# A minibinder for a putative pre-16S rRNA nuclease

Let's begin with the surface the binder covers. It takes in a short piece of strand and a stretch of helix, but most of it is loop, including an acidic tail studded with tryptophans and prolines. It belongs to our target, a putative pre-16S rRNA nuclease from an Anaerolineales bacterium.

Here is the target sequence: MTNYTKYLAVDLGEKRIGLALSDTLKIIAEPVDVFERTSRKADFAYIGQLVAAHNVSLIVMGLPVTLGGEEGRMAAWARSYGTELGQTLNLPVEFWDESLTSMQAERSLREQGLSSKQMKGRVDAVAAALLLQNYLEAQREDDWSWLSPPPEDDF

And here is our starting binder, a helical protein of 93 residues: SEEAKKERDKLTEEMVKALLAGDKEKTKKVQDKTWEFVKKNSKGASPSKKKLLKRLLRQIFKIAKGYFSLPDEDPEEKEKLAKHLRIRMKFLQ

The two are predicted to dock like this:
Amino acid sequence: MTNYTKYLAVDLGEKRIGLALSDTLKIIAEPVDVFERTSRKADFAYIGQLVAAHNVSLIVMGLPVTLGGEEGRMAAWARSYGTELGQTLNLPVEFWDESLTSMQAERSLREQGLSSKQMKGRVDAVAAALLLQNYLEAQREDDWSWLSPPPEDDF
Amino acid sequence: SEEAKKERDKLTEEMVKALLAGDKEKTKKVQDKTWEFVKKNSKGASPSKKKLLKRLLRQIFKIAKGYFSLPDEDPEEKEKLAKHLRIRMKFLQ
Repeated sequence: MTNYTKYLAVDLGEKRIGLALSDTLKIIAEPVDVFERTSRKADFAYIGQLVAAHNVSLIVMGLPVTLGGEEGRMAAWARSYGTELGQTLNLPVEFWDESLTSMQAERSLREQGLSSKQMKGRVDAVAAALLLQNYLEAQREDDWSWLSPPPEDDF
Repeated sequence: SEEAKKERDKLTEEMVKALLAGDKEKTKKVQDKTWEFVKKNSKGASPSKKKLLKRLLRQIFKIAKGYFSLPDEDPEEKEKLAKHLRIRMKFLQ
């Protein structure tokens, strides 16, 4: 039971990659790490170590789209990177819209009381965690048999 | 308001206490109180703010349910869920 798999989110940036992991019940996402990109080969080796250490079964790759929902050069890059990563690690990859996650990450860290200095380097990992959290919430209907969600209409 | 923050913090502690006691009935009662707190304190809020609050409530309740699904032999995972519940409760203002 407790040895179920986890999901890993990858937030690909120009200089850095943010990483987040789910719990085994796939309810919450936590930031795990941020590292500077060097080469795809080196990046994939590092990510592969995390995949093995945490029994990861799925990679959620951030996909930067414009506010109009269009995919540009950055999205093509993310798709190329994520496709190669999944092939290299022999894992499925899901691409997921990451619009505005960096702003949301900064807001979350400030509400936790972190200074601008303390936030440096952490924003990318928190953005990855928000990406993964959004993905987890979109994937399934929950069983509410004894603990009901708020009514949609009464709010 | 400071009264709303005080009520929120009390609800948070009631929820965590119910989870630690393994008390599903009390957890459900605190869920209902938390829902009523959000309804009372979000009157006049924008549609986007209400959407955010509904999302936070769903996350809080999913975490509480997941807490009961975790085995007792590894309290570290339970502690993680309780931490994430506390964080989300803080945003319910």

Every structure and every change in binding is a computed prediction, unconfirmed by measurement. We compare each variant with the working design, the best one so far. At the outset, the model cannot place the binder on the target with confidence.

## S42L + Q59N

Given S42L + Q59N, the model expects diminished binding. One mutation puts a hydrophobic side chain in a binder loop, and the other shortens an amide in helix 3. Neither design docks convincingly, so contacts cannot tell us why. We keep the starting sequence.

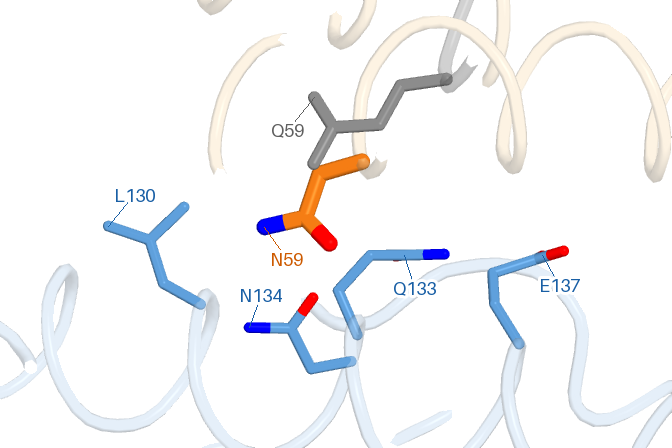
Q59N near target Q133, N134 and E137, with the old side chain gray, the new one orange and target residues blue. Only one of the repeated predictions is pictured each time, with dashes for its possible hydrogen bonds; the text follows the consensus of the predictions, so the two can differ.

## W35V + P47E

Relative to the working design, W35V + P47E leaves the predicted association about the same. Helix 2 loses a large aromatic ring and helix 3 trades a proline for an acid, but the placement remains uncertain. Neither mutation is kept.

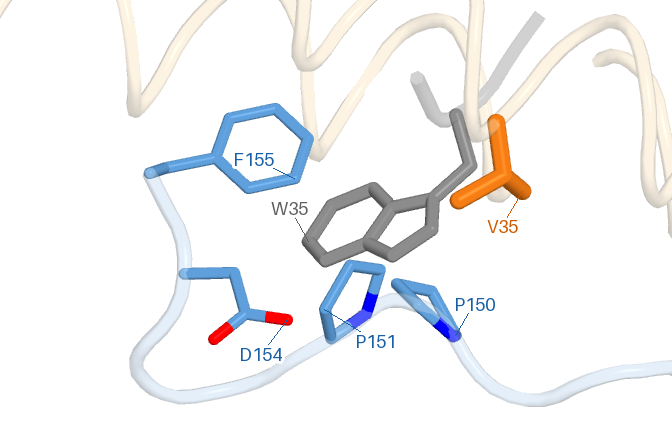
W35V with target P150, P151, D154 and F155.

## R58A + A64S + R88A

Predicted binding after R58A + A64S + R88A is weaker. Removing arginines from helices 3 and 4 might cost attraction to an acidic surface, but we have no reliable contacts to check, and helix 3 also gains a serine. We stay where we were.

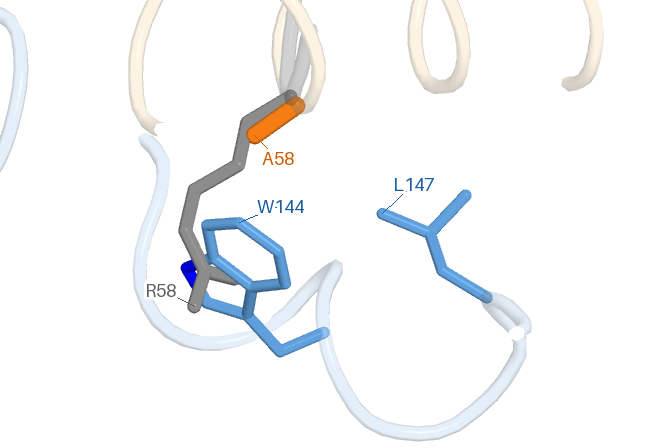
R58A near target W144 and L147, with the old binder laid onto the new pose.

## R58K + F91Q

Given R58K + F91Q, the model expects improved binding, and now we have an interface to read. Binder K58, in helix 3, forms a salt bridge with target E141 and rests against W144. Lysine suits such a spot, with a charged tip for the acid and a hydrocarbon stem for the ring. Q91, in helix 4, makes no lasting contact with the target, though we cannot separate its effect. Both mutations enter the working design.

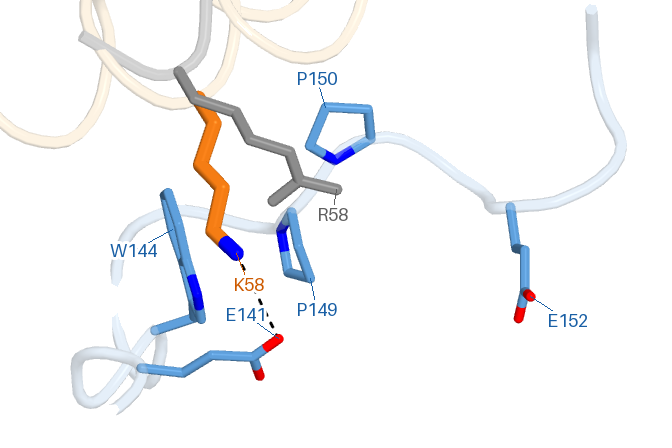
R58K with target E141, W144, P149 and P150.

## W35I + K83A

Relative to the working design, W35I + K83A greatly weakens the predicted association. Binder W35 had been lying across target P150, P151, D154 and F155, while K83, in helix 4, paired with E30 on the target's strand. With a smaller side chain at one site and no charge at the other, the model no longer settles on a pose. Either loss could be responsible, and we drop both mutations.

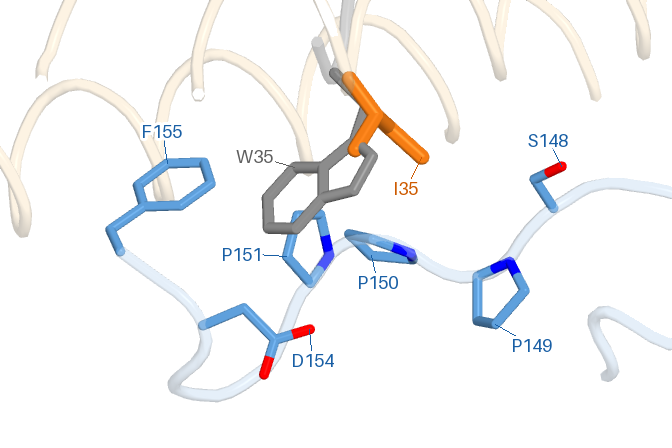
W35I beside target P150, P151, D154 and F155.

## L70A + K80R

Predicted binding after L70A + K80R is much weaker, and the docking becomes unreliable. Binder L70 had reached from a loop to target L25, a hydrophobic contact that alanine is probably too short to make. K80, in helix 4, lay against target E30 and near K6, so arginine retains a potentially unfavorable pairing of positive charges. We keep neither.

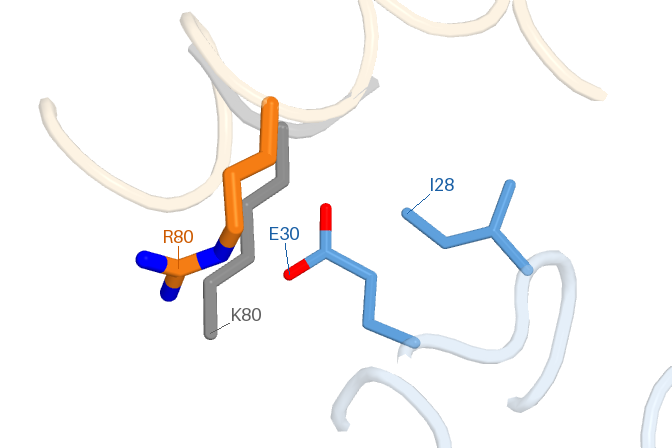
K80R near target I28 and E30, with the variant laid onto the earlier design's pose.

## K24A

Given K24A, the model expects diminished binding, again with no dependable placement. This is a single mutation, so we can assign the effect. Binder K24, in helix 2, had rested on target W146, and alanine plausibly lacks the reach to cover that ring. The lysine stays.

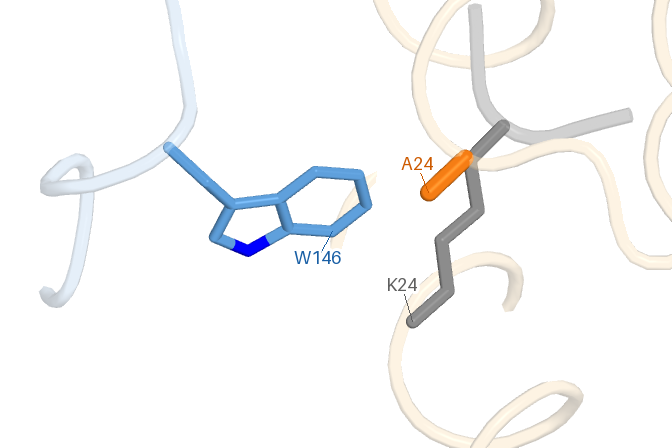
K24A beside target W146.

## K58I + F61W

Relative to the working design, K58I + F61W sharply weakens the predicted association and leaves the pose unresolved. Isoleucine cannot replace the salt bridge from binder K58 to target E141. One turn along helix 3, F61 had packed against target W144 and P150, where the larger tryptophan may not fit. Both mutations are set aside.

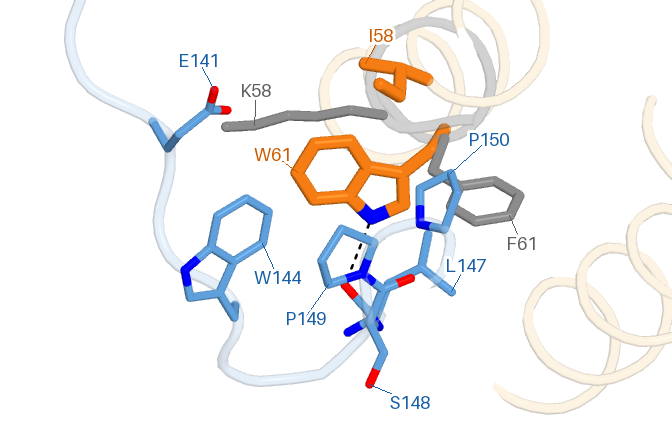
K58I + F61W with target E141, W144, L147 and P150.

## Q59E + F61W

Predicted binding after Q59E + F61W is much weaker, with no trustworthy pose. Binder Q59 had touched and hydrogen-bonded to target E137, and glutamate would put acid against acid. Notice that F61W appears in both of these variants. That makes the bulky ring a suspect, but each partner mutation has its own liability. The working design stands.

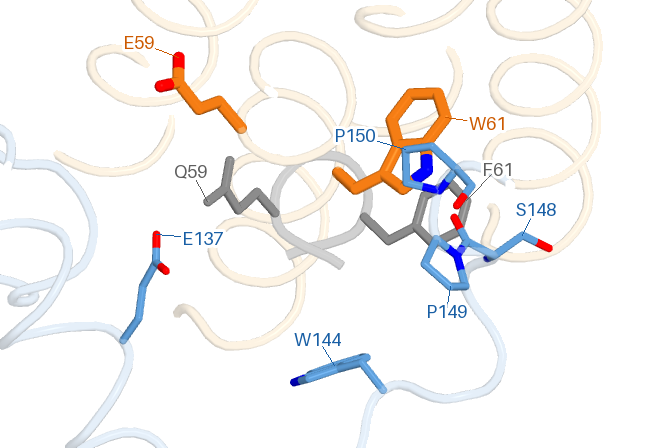
Q59E + F61W with target E137, W144 and P150.

## L57Q + F61L + K65Y

Given L57Q + F61L + K65Y, the model expects diminished binding and cannot dock the variant confidently. All three sit in helix 3. Binder L57 had touched target P150, F61 had touched W144 and P150, and K65 had rested on W146 while hydrogen-bonding to the backbone of D143. Added polarity at 57, a lost ring at 61 or a lost amine at 65 could each matter. None goes forward.

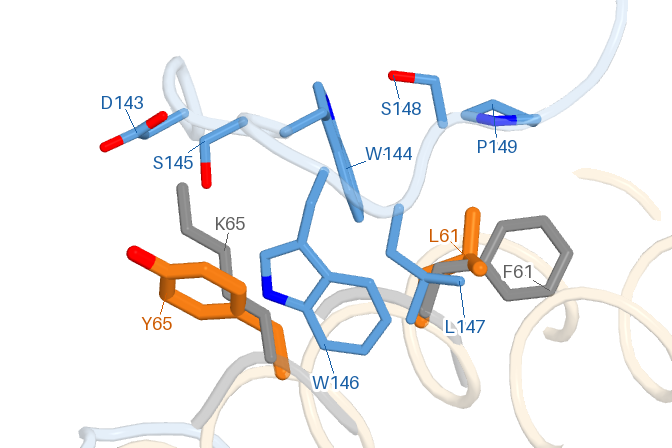
F61L + K65Y with target D143, W144, W146 and L147.

## V16M + W35I + F61H

Relative to the working design, V16M + W35I + F61H strengthens the predicted association. Position 16, in helix 1, has no consistent target contact before or after. Binder I35 retains only P151 from the tryptophan's broad footprint, and H61 meets target L147 where phenylalanine met W144 and P150. Elsewhere, binder K28 picks up L147, R55 picks up E137 and K58 picks up P150.

The smaller side chains may let the target's tail settle differently, though no single mutation earns the credit. W35I is evidently acceptable in this company, which turns suspicion toward K83A in the earlier pair. We carry all three forward.

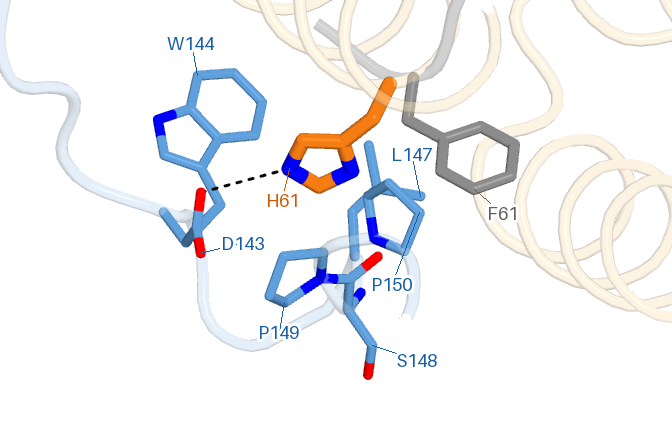
F61H with target W144, L147 and P150.

## E77Q

Predicted binding after E77Q is weaker. Binder E77, in helix 4, had formed a salt bridge with target K6 and a hydrogen bond to the T24 backbone, despite sitting near the acidic D23. Glutamine gives up both and hydrogen-bonds to D23, while binder K80 gains contact with I28. Apparently the original pairings are worth more than relief from the neighboring negative charge. We keep E77.

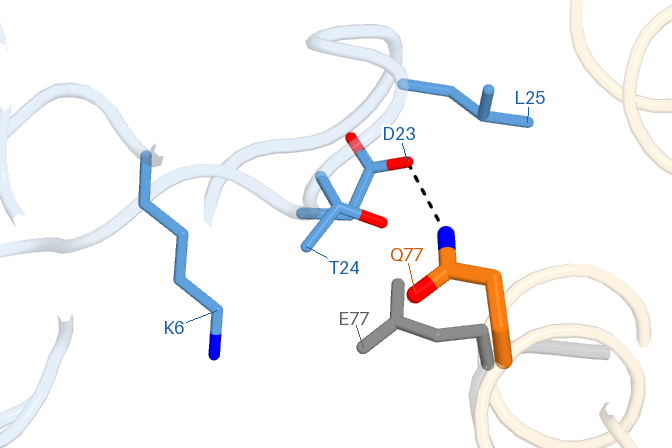
E77Q with target K6, D23 and T24.

## K24Y + L70H + L81I

Given K24Y + L70H + L81I, the model expects greatly diminished binding, and the pose becomes uncertain. Three packing contacts are at stake: binder K24 on target W146, L70 on L25, and L81, in helix 4, on I28. Histidine is a more polar partner for L25, and isoleucine branches closer to the backbone than leucine. We cannot apportion the loss, and we keep none of them.

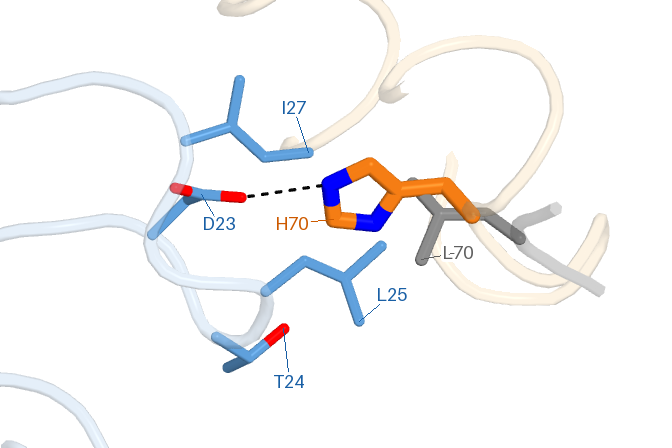
L70H with target T24, L25 and I27.

## K62D

Relative to the working design, K62D greatly strengthens the predicted association. Binder K62, in helix 3, had only grazed target I27. Aspartate lies against target R140 and forms a salt bridge with it, so the charge reversal seems to supply a missing partner for a basic residue amid the acids.

The tail contacts rearrange too. Binder K54 gains packing on W144 and a salt bridge with D153, I35 moves from P151 to L147, K28 leaves L147, and K58 leaves P150. D62 joins the working design.

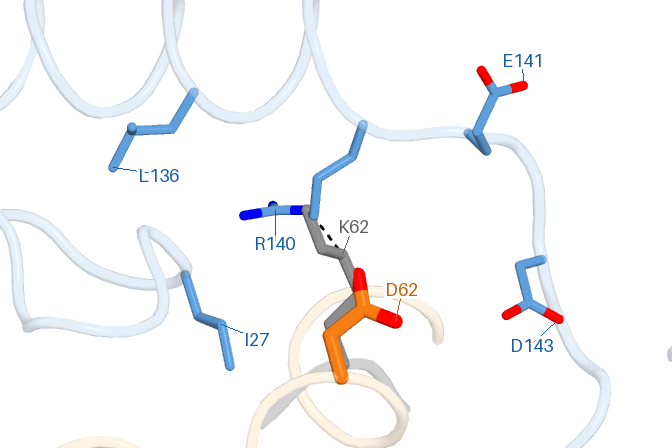
K62D with target I27, R140, E141 and D143.

## Q31N + K58V + H84N

Predicted binding after Q31N + K58V + H84N is much weaker, and the binder shifts. In helix 2, N31 still touches target L147. Binder K58, although close to the positive R140, had hydrogen-bonded to the E141 backbone and packed against D142 and W144. Valine instead touches R140 and P150. In helix 4, N84 keeps target I28 but loses the histidine's packing and hydrogen bond with E30.

Binder I35 also loses L147, and K54 and L57 lose W144. New contacts, from K28 to L147 and from D32 and I35 to S148, apparently do not compensate. We discard this variant.

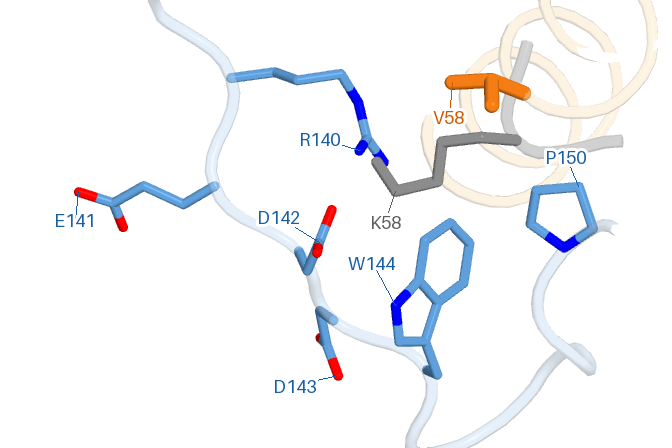
K58V with target R140, E141, W144 and P150.

## K29E + Q31L

Given K29E + Q31L, the model expects essentially unaltered binding. Both are in helix 2. Position 29 has no persistent target contact with either charge, and L31 packs against target L147 just as glutamine did. The extra hydrophobicity brings no evident benefit, so the working design stays.

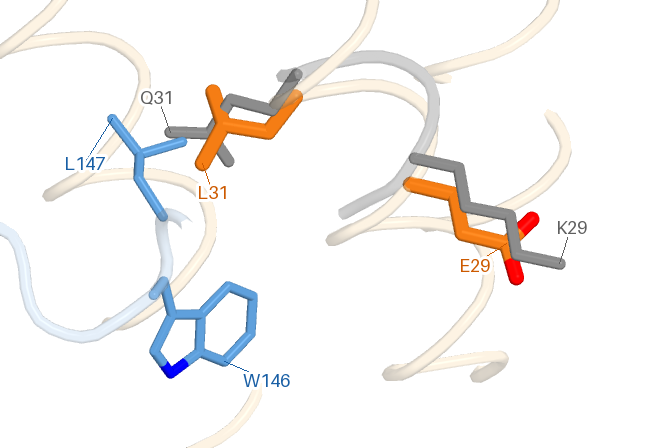
K29E + Q31L near target W146 and L147.

## K24E

Relative to the working design, K24E leaves the predicted association about the same. Glutamate still rests on target W146 and adds a hydrogen bond to it. Binder K28 gains L147 and a hydrogen bond to the W146 backbone, while H61 loses its bond to that backbone. I35 returns from L147 to P151, and K58 moves away from R140. Alongside K24A, this suggests that reach matters more than charge here. We retain lysine.

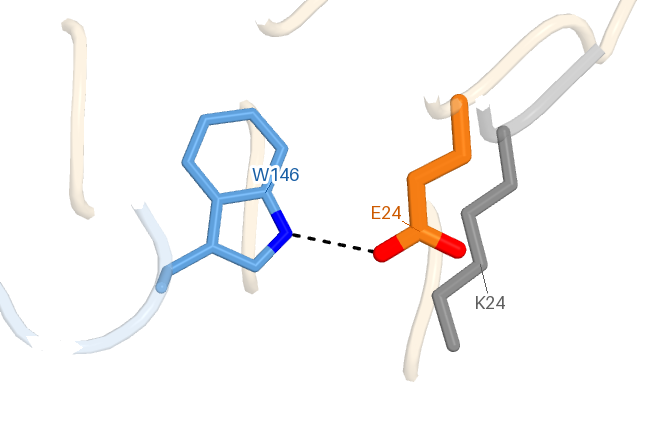
K24E beside target W146.

## What this target wants from a binder

The best design carries V16M + W35I + R58K + F61H + K62D + F91Q. It is predicted to bind far better than the start, with a confidently modelled interface.

Here is its sequence: SEEAKKERDKLTEEMMKALLAGDKEKTKKVQDKTIEFVKKNSKGASPSKKKLLKRLLKQIHDIAKGYFSLPDEDPEEKEKLAKHLRIRMKQLQ

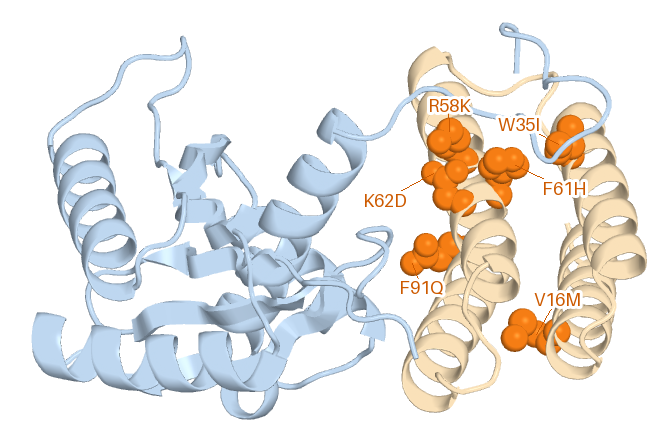
The whole final complex, with the target pale blue, the binder pale orange and side chains that differ from the start as orange spheres.

First, the predictions favor covering the hydrophobic residues of the target's tail. Binder K54, L57, K58 and H61 gather around W144. K24, T27, K28, H61, K65 and F68 surround W146, while Q31, I35 and H61 meet L147, and V38, K39, K50 and L57 meet F155. Long polar side chains can do this packing, with lysine or glutamate serving at 24. A compact histidine at 61 works alongside isoleucine at 35.

Second, they favor charges matched locally. The clearest cases are acids at binder 62 and 77, facing target R140 and K6. The model also pairs basic residues at 54, 55, 65 and 83 with target D153, E137, D143 and E30, and has Q59 hydrogen-bonding to E137.

Third, they favor keeping the patch around the target's strand covered, with leucines at binder 70 and 81 against L25 and I28, and H84 against I28 and E30.

As for what to avoid, the predictions argue directly against alanine at 24 and a neutral amide at 77. More tentatively, because these mutations came in groups, they disfavor branched hydrophobic residues at 58, an acid at 59, tryptophan at 61, and the loss of L70 or K83.